Designing a minibinder for the bacterial ATP synthase epsilon chain

The target is the epsilon chain of bacterial ATP synthase, a small subunit of the enzyme's central rotor.

Target sequence: MTTTFELKVLSPNRALPSFKARSAVLPGTLGYMTILPDHAAMIAELEAGEVVVEAQGAPAEHFFISGGYVEVDHNRVSVLADVVEKAKDINLAQAEAALSAAQAVLSSLTPDVDVEEANRVLRSAQARVQVARGSSQVKH

Starting binder sequence: SEEEKAYYREAIRQLKKIIALAKDPGSDPDEIEKLIRELIALVRARGEELVVVHLEVALRMAKVSGRTVAKVLQIVLRHFKKRLREA

The two are predicted to dock like this:
């Protein structure tokens, strides 16, 4: 019986060190999903949100991703994302400013605004703030 | 630099072509695979192995789901567009 799987979290310009994970919770398009050892092979789209990794012998790790994909194959799991940040590394004030900026773009729509892209940016900024605040609140 | 900008523009051009084909249900999956392999060669020659990892996922999906190919390649496209703006 396999008790861990290898987890990699990657973006086009960075790779985090791999994890020996007992579980990973991922922001799927139909809701958060949990990956456990011996999970069936799949590729699935991920939304902007939080990734929570329960690593063997370490506290849970929390990441923000701006959306992406997960690929699962034979106890190897790769999360492929636009942007990856450790939750504790997110500057909350900067994240809140980015959220306000994204909200302003949508509240003052001009003819040249790509609404689909502006909504994608807004959802990502919202998720990033939520992840940053969750990391801060964990201390309680 | 001018050479970095030229590389980013070429990568963007190739990505847009493949994405358009992947969204067209009448497209030939073998042609999509060929174009992804050409893009992998371009990107690998520049030493961008993490980008190659993403492109290889798209390559594996070329005969499975054009929608997935398009979505994965959009991640790469946003990466190169950001690089071009910053160059």
């Amino acid at each position: 019986m396999t008790t861990t799987f290898e987890l990699k979290v990657l973006s086009p310009n960075r790779a985090l060190p791999s994890f020996k994970a007992r579980s990973a919770v991922l922001p799927g398009t139909l809701g958060y999903m949990t990956i456990l050892p011996d999970h069936a092979a799949m590729i699935a789209e991920l939304e902007a949100g939080e990734v929570v990794v329960e690593a063997q012998g370490a506290p849970a790790e929390h990441f923000f991703i701006s959306g992406g994909y997960v690929e699962v194959d034979h106890n190897r799991v790769s999360v492929l994302a636009d942007v990856v940040e450790k939750a504790k590394d997110i500057n909350l004030a900067q994240a809140e400013a980015a959220l306000s900026a994204a909200q302003a773009v949508l509240s003052s729509l001009t003819p040249d605004v790509d609404v689909e892209e502006a909504n994608r940016v807004l959802r990502s900024a919202q998720a990033r703030v939520q992840v940053a605040r969750g990391s801060s609140q964990v201390k309680h | 630099s001018e050479e970095e900008k030229a590389y980013y523009r070429e990568a963007i051009r190739q990505l847009k072509k493949i994405i358009a084909l992947a969204k067209d249900p009448g497209s030939d999956p073998d042609e999509i695979e060929k174009l992804i392999r050409e893009l992998i060669a371009l990107v690998r020659a520049r030493g961008e192995e993490l980008v190659v990892v993403h492109l290889e996922v798209a390559l594996r999906m070329a005969k499975v789901s054009g929608r997935t190919v398009a979505k994965v390649l959009q991640i790469v496209l946003r990466h190169f567009k950001k690089r071009l703006r910053e160059a």

The site centres on a strand surface that includes the target's Leu10, Ile43, Tyr69 and Leu80, beside a loop running from Ser11 to Ala15. Glu45, Glu71, Asp82, Glu117 and Arg120 supply charge. The 87-residue binder meets this surface with its third and fourth helices.

All structures here, and all verdicts on whether binding rises, falls or holds, come from computation rather than measurement. Each candidate carries one or two swaps in the binder and is compared with the template, the best design so far.

1. The first candidate carries H79Y, in the fourth helix, where histidine rests against the target's Pro12. What the swap produces, in the prediction, is essentially unaltered binding. Tyrosine keeps Pro12 and also reaches the target's Asn13, but either ring seems to serve here. The starting design remains the template.

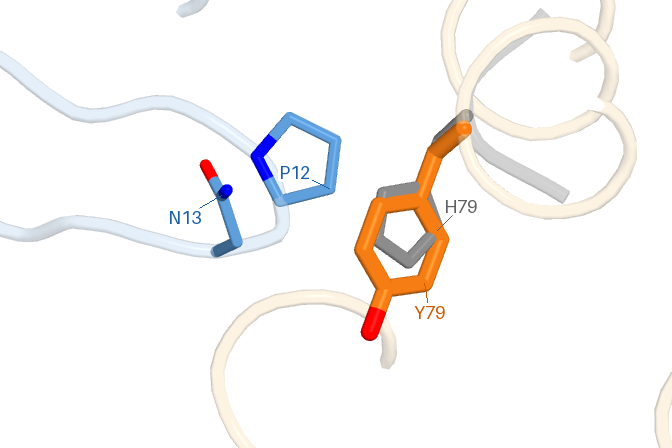
H79Y beside the target's Pro12 and Asn13, with the old side chain gray, the new one orange and target residues blue. Here and below, any dashes link polar atoms that lie close in one sampled model; the discussion ignores those that don't recur across predictions.

2. L50N and H54W come together in the third helix. Leu50 lies along the target's loop from Pro12 to Ala15, while His54 meets its Leu10, Ser11, Pro12 and Leu80. This variant's affinity is estimated to be lower than the template's. Asn50 retains only Pro12, and Trp54 gains Ala81 but loses Leu10. Reduced loop coverage or an oversized ring could be responsible, and both swaps are dropped.

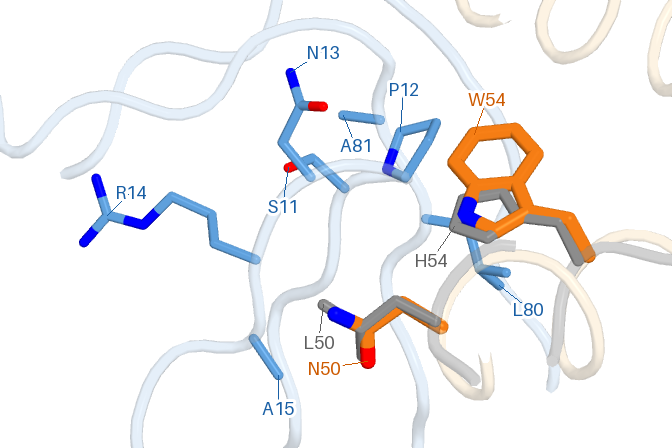
L50N and H54W with the target's Ser11 to Ala15, Leu80 and Ala81.

3. R67E and V72L both fall in the fourth helix. Arg67 has no lasting contact with the target, and Val72 touches the target's Tyr69. If the pair is applied, binding is predicted to go up. Glu67 also stays clear of the target, Leu72 keeps Tyr69, and the binder's His79 now reaches Asn13. The longer leucine may fit the tyrosine ring more snugly, though neither swap is tested alone. Both enter the template.

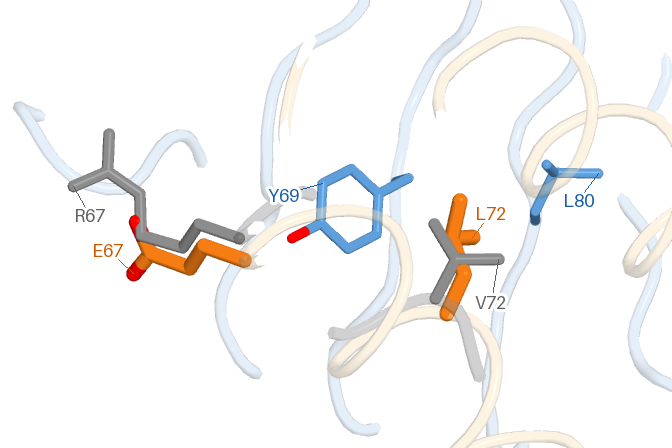
V72L and R67E with the target's Tyr69 and Leu80.

4. H79Y is now made in the new template, whose histidine touches the target's Pro12 and Asn13. The computed result is binding much as before. Tyrosine meets the same residues, suggesting that its extra size and hydroxyl find little to do. Histidine stays.

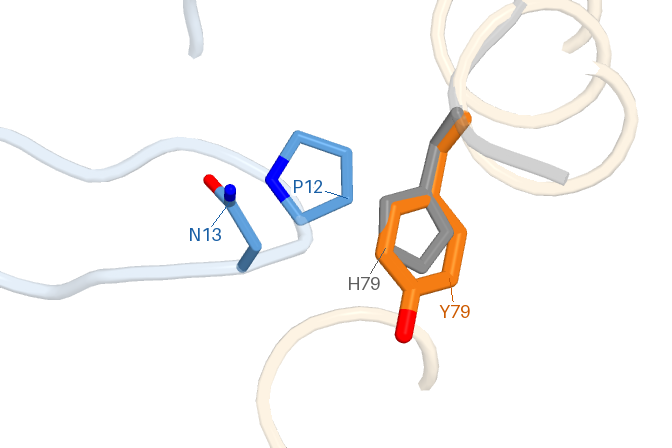
H79Y with the target's Pro12 and Asn13.

5. L50H replaces the leucine covering the target's Pro12 to Ala15. Alongside it, K71Y replaces a fourth-helix lysine that leans on the target's Tyr69 and forms a salt bridge with its Glu45. Affinity is estimated to be far below the template's. His50 touches only Pro12. Tyr71 lies against Glu45, Gly68 and Tyr69 and hydrogen-bonds to the target backbone at Leu46 and Gly68, but has no charge to pair. Lost loop coverage, the lost salt bridge or both may account for the fall, and neither swap is kept.

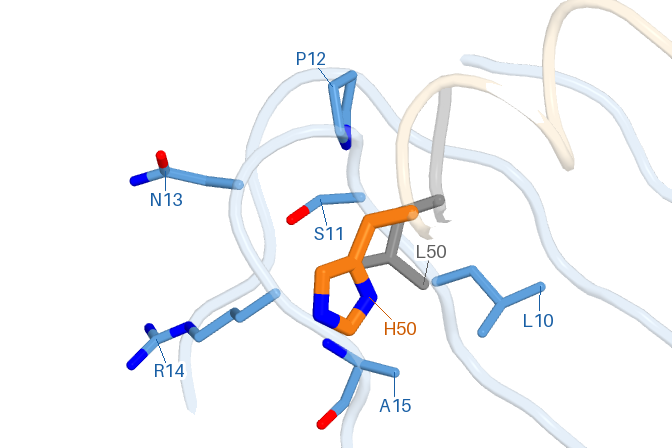
L50H with the target's Leu10 to Ala15.

6. L72I and I75N alter the fourth helix, where Leu72 meets the target's Tyr69 and Ile75 spans its Pro12 and Asp82. With both applied, binding is expected to drop sharply. Ile72 still touches Tyr69, while Asn75 keeps Asp82 but leaves Pro12. The binder's Arg78 gains a salt bridge to Glu117, evidently without making up the difference. Withdrawing a hydrophobic group from the proline is a plausible cause, although branching at position 72 may also matter. The template stands.

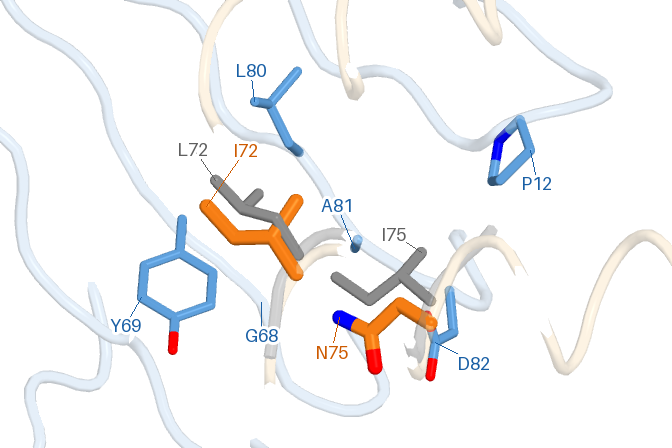
I75N and L72I with the target's Pro12, Gly68, Tyr69 and Leu80 to Asp82.

7. I75V shortens the same isoleucine, between the target's Pro12 and Asp82, by one carbon. What this produces is weaker predicted binding. Valine keeps both partners, while the binder's His79 slips away from Asn13. The smaller side chain probably fills the space less completely, so isoleucine is retained.

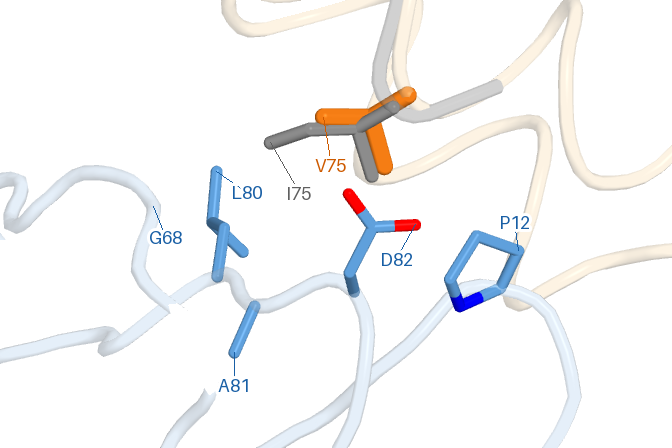
I75V with the target's Pro12, Gly68 and Leu80 to Asp82.

8. V51N changes a third-helix valine touching the target's Pro12, and K71Y again replaces the lysine that engages its Glu45 and Tyr69. The variant's estimated affinity is much lower than the template's. Asn51 stays by Pro12. Tyr71 gives up the salt bridge, lies against Gly68 and Tyr69, and hydrogen-bonds to the Gly68 backbone. Elsewhere, the binder's Thr68 hydrogen-bonds to Tyr69, and its His54 bonds to the Ala81 backbone while leaving Leu10. Added hydrogen bonds evidently do not guarantee a gain, and the pair is discarded.

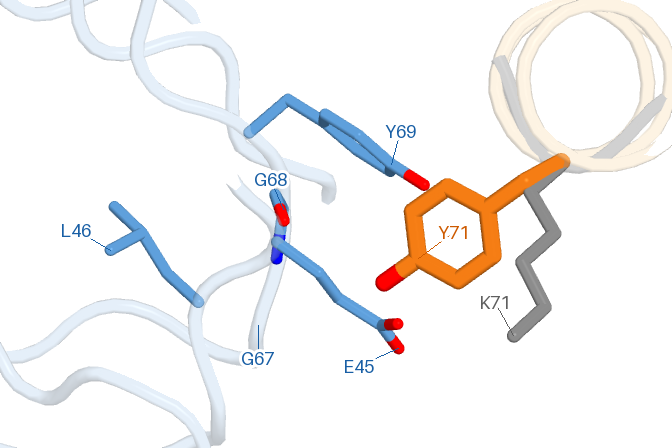
K71Y with the target's Glu45, Leu46 and Gly67 to Tyr69.

9. V51N is next made alone, at the valine beside the target's Pro12. If it is applied, modelled binding falls steeply. Asparagine still touches Pro12, so the contacts do not explain the loss. A polar amide may be costly in nonpolar surroundings, or may unsettle the binder's own helix. This swap could account for the previous result by itself, leaving the effect of K71Y uncertain. Valine stays.

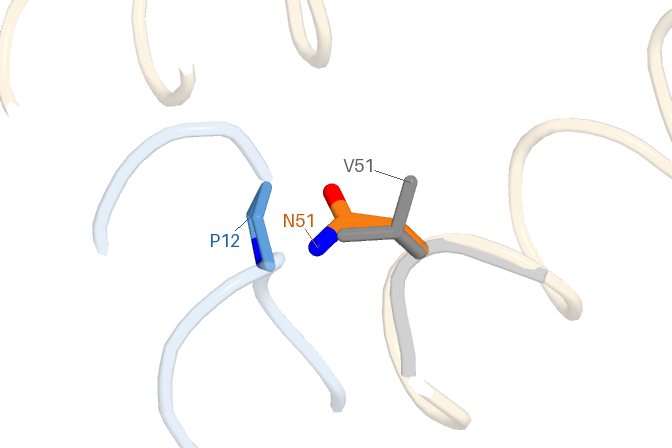
V51N beside the target's Pro12.

10. R78Q replaces a fourth-helix arginine that forms a salt bridge with the target's Asp82 and lies against its Arg120, despite their like charges. The predicted effect is much weaker binding. Glutamine holds no lasting target contact, and the binder's His79 loses Asn13. Arginine's reach and its pairing with Asp82 appear to outweigh any repulsion, and the swap is rejected.

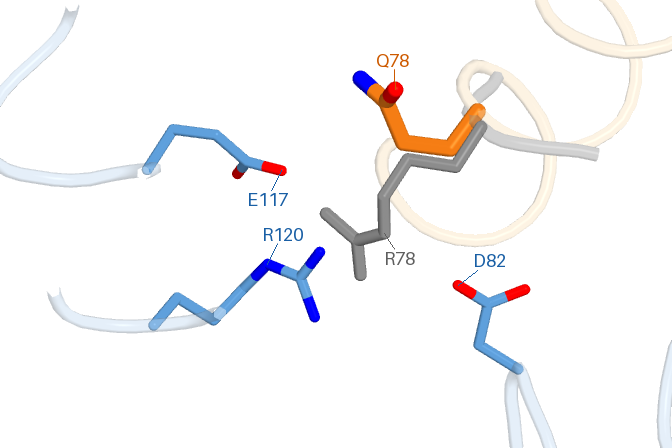
R78Q with the target's Asp82, Glu117 and Arg120.

11. R78Y puts an aromatic ring in place of that arginine, next to the target's Asp82 and Arg120. Affinity is estimated to be far lower than the template's. Tyrosine rests against Arg120 and hydrogen-bonds to Glu117, while the binder's His79 again loses Asn13. Both neutral replacements forfeit the Asp82 salt bridge, which points to that charge pair as the important feature. Arginine remains.

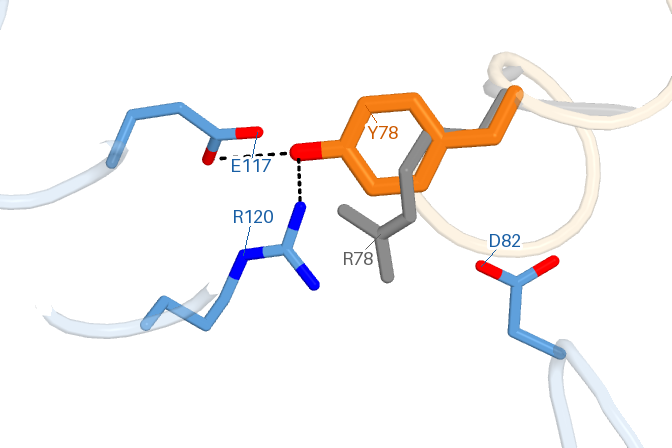
R78Y with the target's Asp82, Glu117 and Arg120.

12. M61W enlarges a third-helix residue that contacts the target's Ile43. With this swap, binding is expected to stay flat. Tryptophan keeps Ile43, adds Met42 and hydrogen-bonds to the target's Glu71. The binder's Val57 also reaches Glu71, while its His79 loses Asn13. The position seems to have room for bulk without rewarding it, and methionine stays.

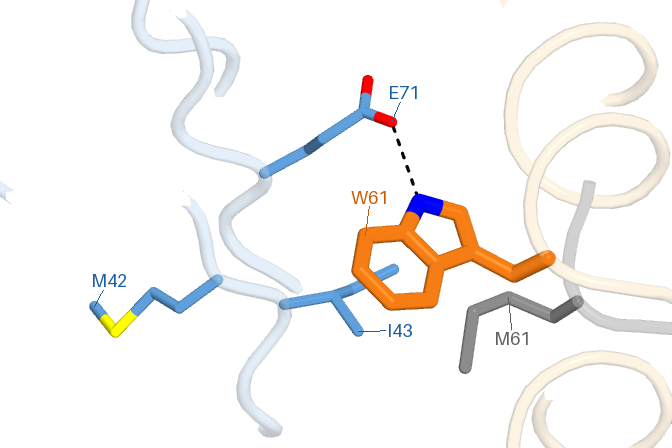
M61W with the target's Met42, Ile43 and Glu71.

13. V76L lengthens a fourth-helix valine that makes no regular contact with the target. What it produces, by calculation, is unaltered binding. Leucine reaches the target's Pro12 as the binder's Val51 loses touch with it. One hydrophobic contact may simply replace another, and the template is unchanged.

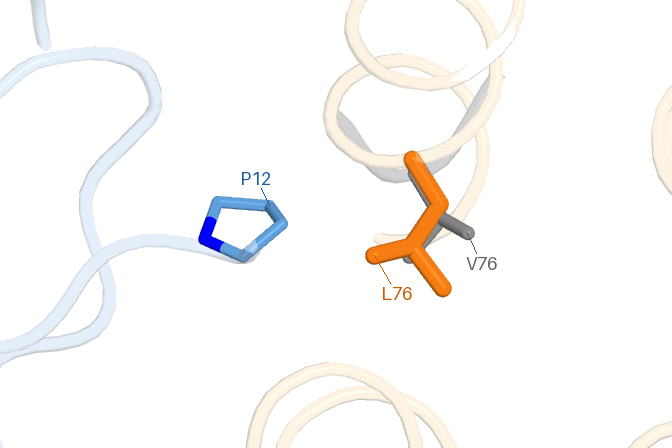
V76L beside the target's Pro12.

14. A41E, at a second-helix position that does not engage the target, is combined with H79Y, at the histidine touching the target's Pro12 and Asn13. The estimated affinity is close to the template's. Glu41 finds no partner on the target, and Tyr79 reproduces the histidine's contacts. With the interface so little changed, the result is unsurprising, and neither swap is adopted.

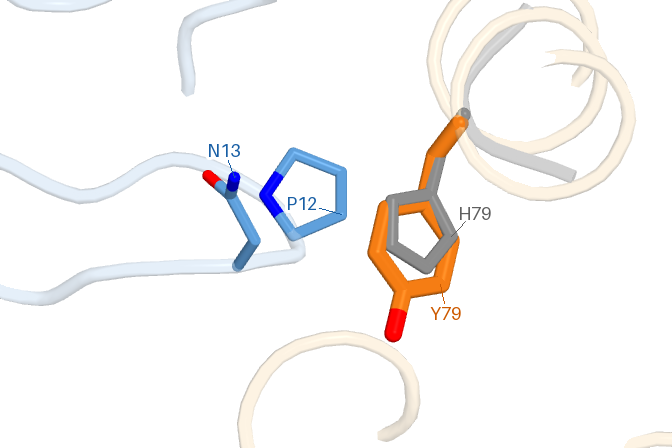
H79Y with the target's Pro12 and Asn13.

15. V53I adds a carbon to a third-helix valine that sits against the target's Leu10. If it is applied, predicted binding holds level. Isoleucine only grazes Leu10 and Leu80, so the extra carbon apparently buries little new surface. Valine is kept.

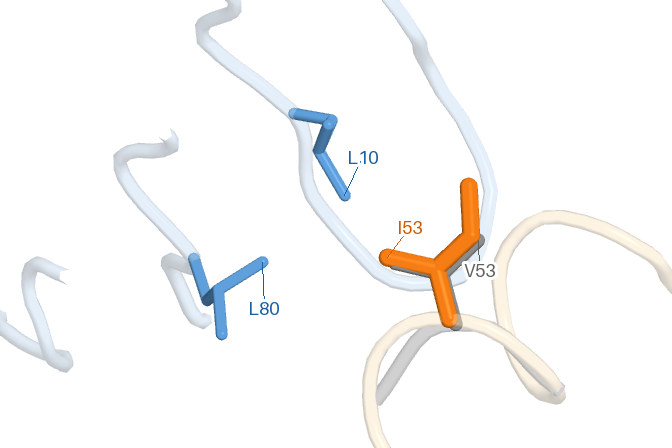
V53I with the target's Leu10 and Leu80.

16. H54F replaces the third-helix histidine lying among the target's Leu10, Ser11, Pro12 and Leu80. What the swap produces is tighter predicted binding. Phenylalanine keeps all these neighbours and adds Ala81. The binder's Val51 loses Pro12, and its Glu67 comes near the target's like-charged Glu45. A nonpolar ring probably suits this largely hydrophobic patch better than a polar imidazole does, and unlike the tryptophan of candidate 2, it keeps Leu10. H54F joins the template.

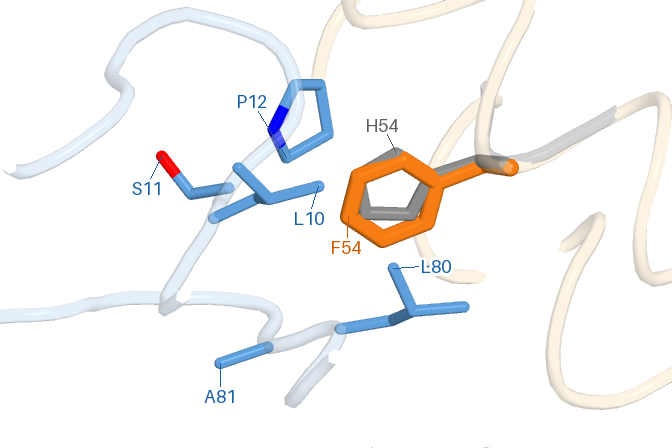
H54F with the target's Leu10 to Pro12, Leu80 and Ala81.

17. R60K changes a third-helix arginine that forms a salt bridge with the target's Glu71. Affinity is estimated to be about that of the template. Lysine preserves the bridge, and the binder's Val57 gains contact with Ile43. Either positive side chain seems adequate, so arginine stays.

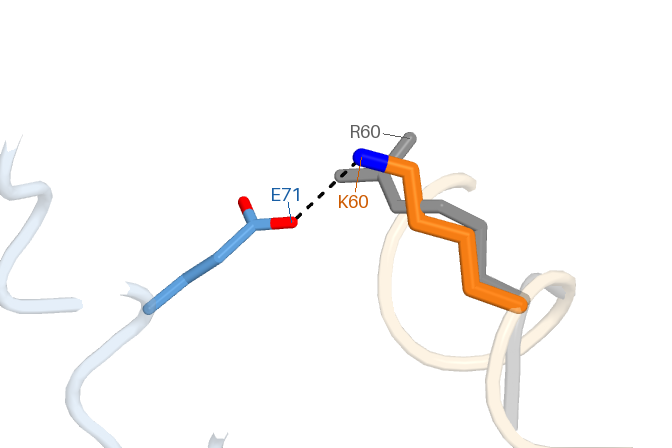
R60K with the target's Glu71.

The best design overall is candidate 16, which carries H54F, R67E and V72L. It is predicted to bind far better than the starting design, and its interface is modelled with confidence.

Final binder sequence: SEEEKAYYREAIRQLKKIIALAKDPGSDPDEIEKLIRELIALVRARGEELVVVFLEVALRMAKVSGETVAKLLQIVLRHFKKRLREA

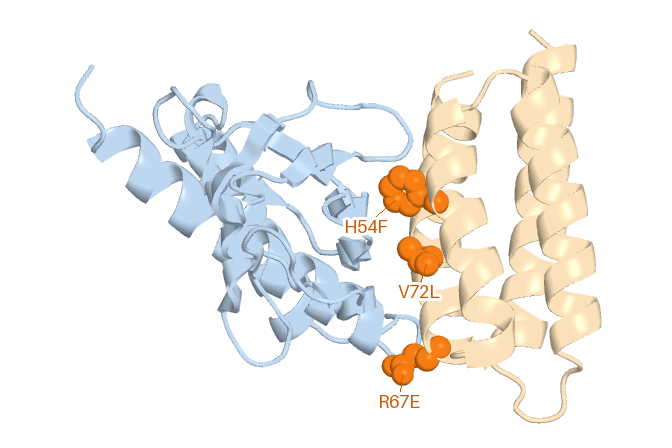
The final complex, with the target pale blue, the binder pale orange and the side chains that differ from the start as orange spheres.

The predictions favor a nonpolar centre over the target's Leu10, Pro12 and Leu80. On the binder, this means phenylalanine at 54, a full-length isoleucine at 75 and valine rather than asparagine at 51. Leucine at 50 covers the target's loop and leucine at 72 meets its Tyr69, though the evidence for both comes from paired swaps, as does that for Glu67.

Around this centre, the predictions favor positive side chains facing the target's acids. Arg78, paired with Asp82, is the clearest case. Arginine or lysine at 60 serves the target's Glu71, and the binder's Lys71 is reasonably left paired with Glu45, although it is never changed alone.

Larger side chains at binder positions 53, 61, 76 and 79 are tolerated without computed benefit. The changes to avoid are polar residues at the hydrophobic contacts, a shorter side chain at 75, and a neutral one at 78, even when it offers a new hydrogen bond.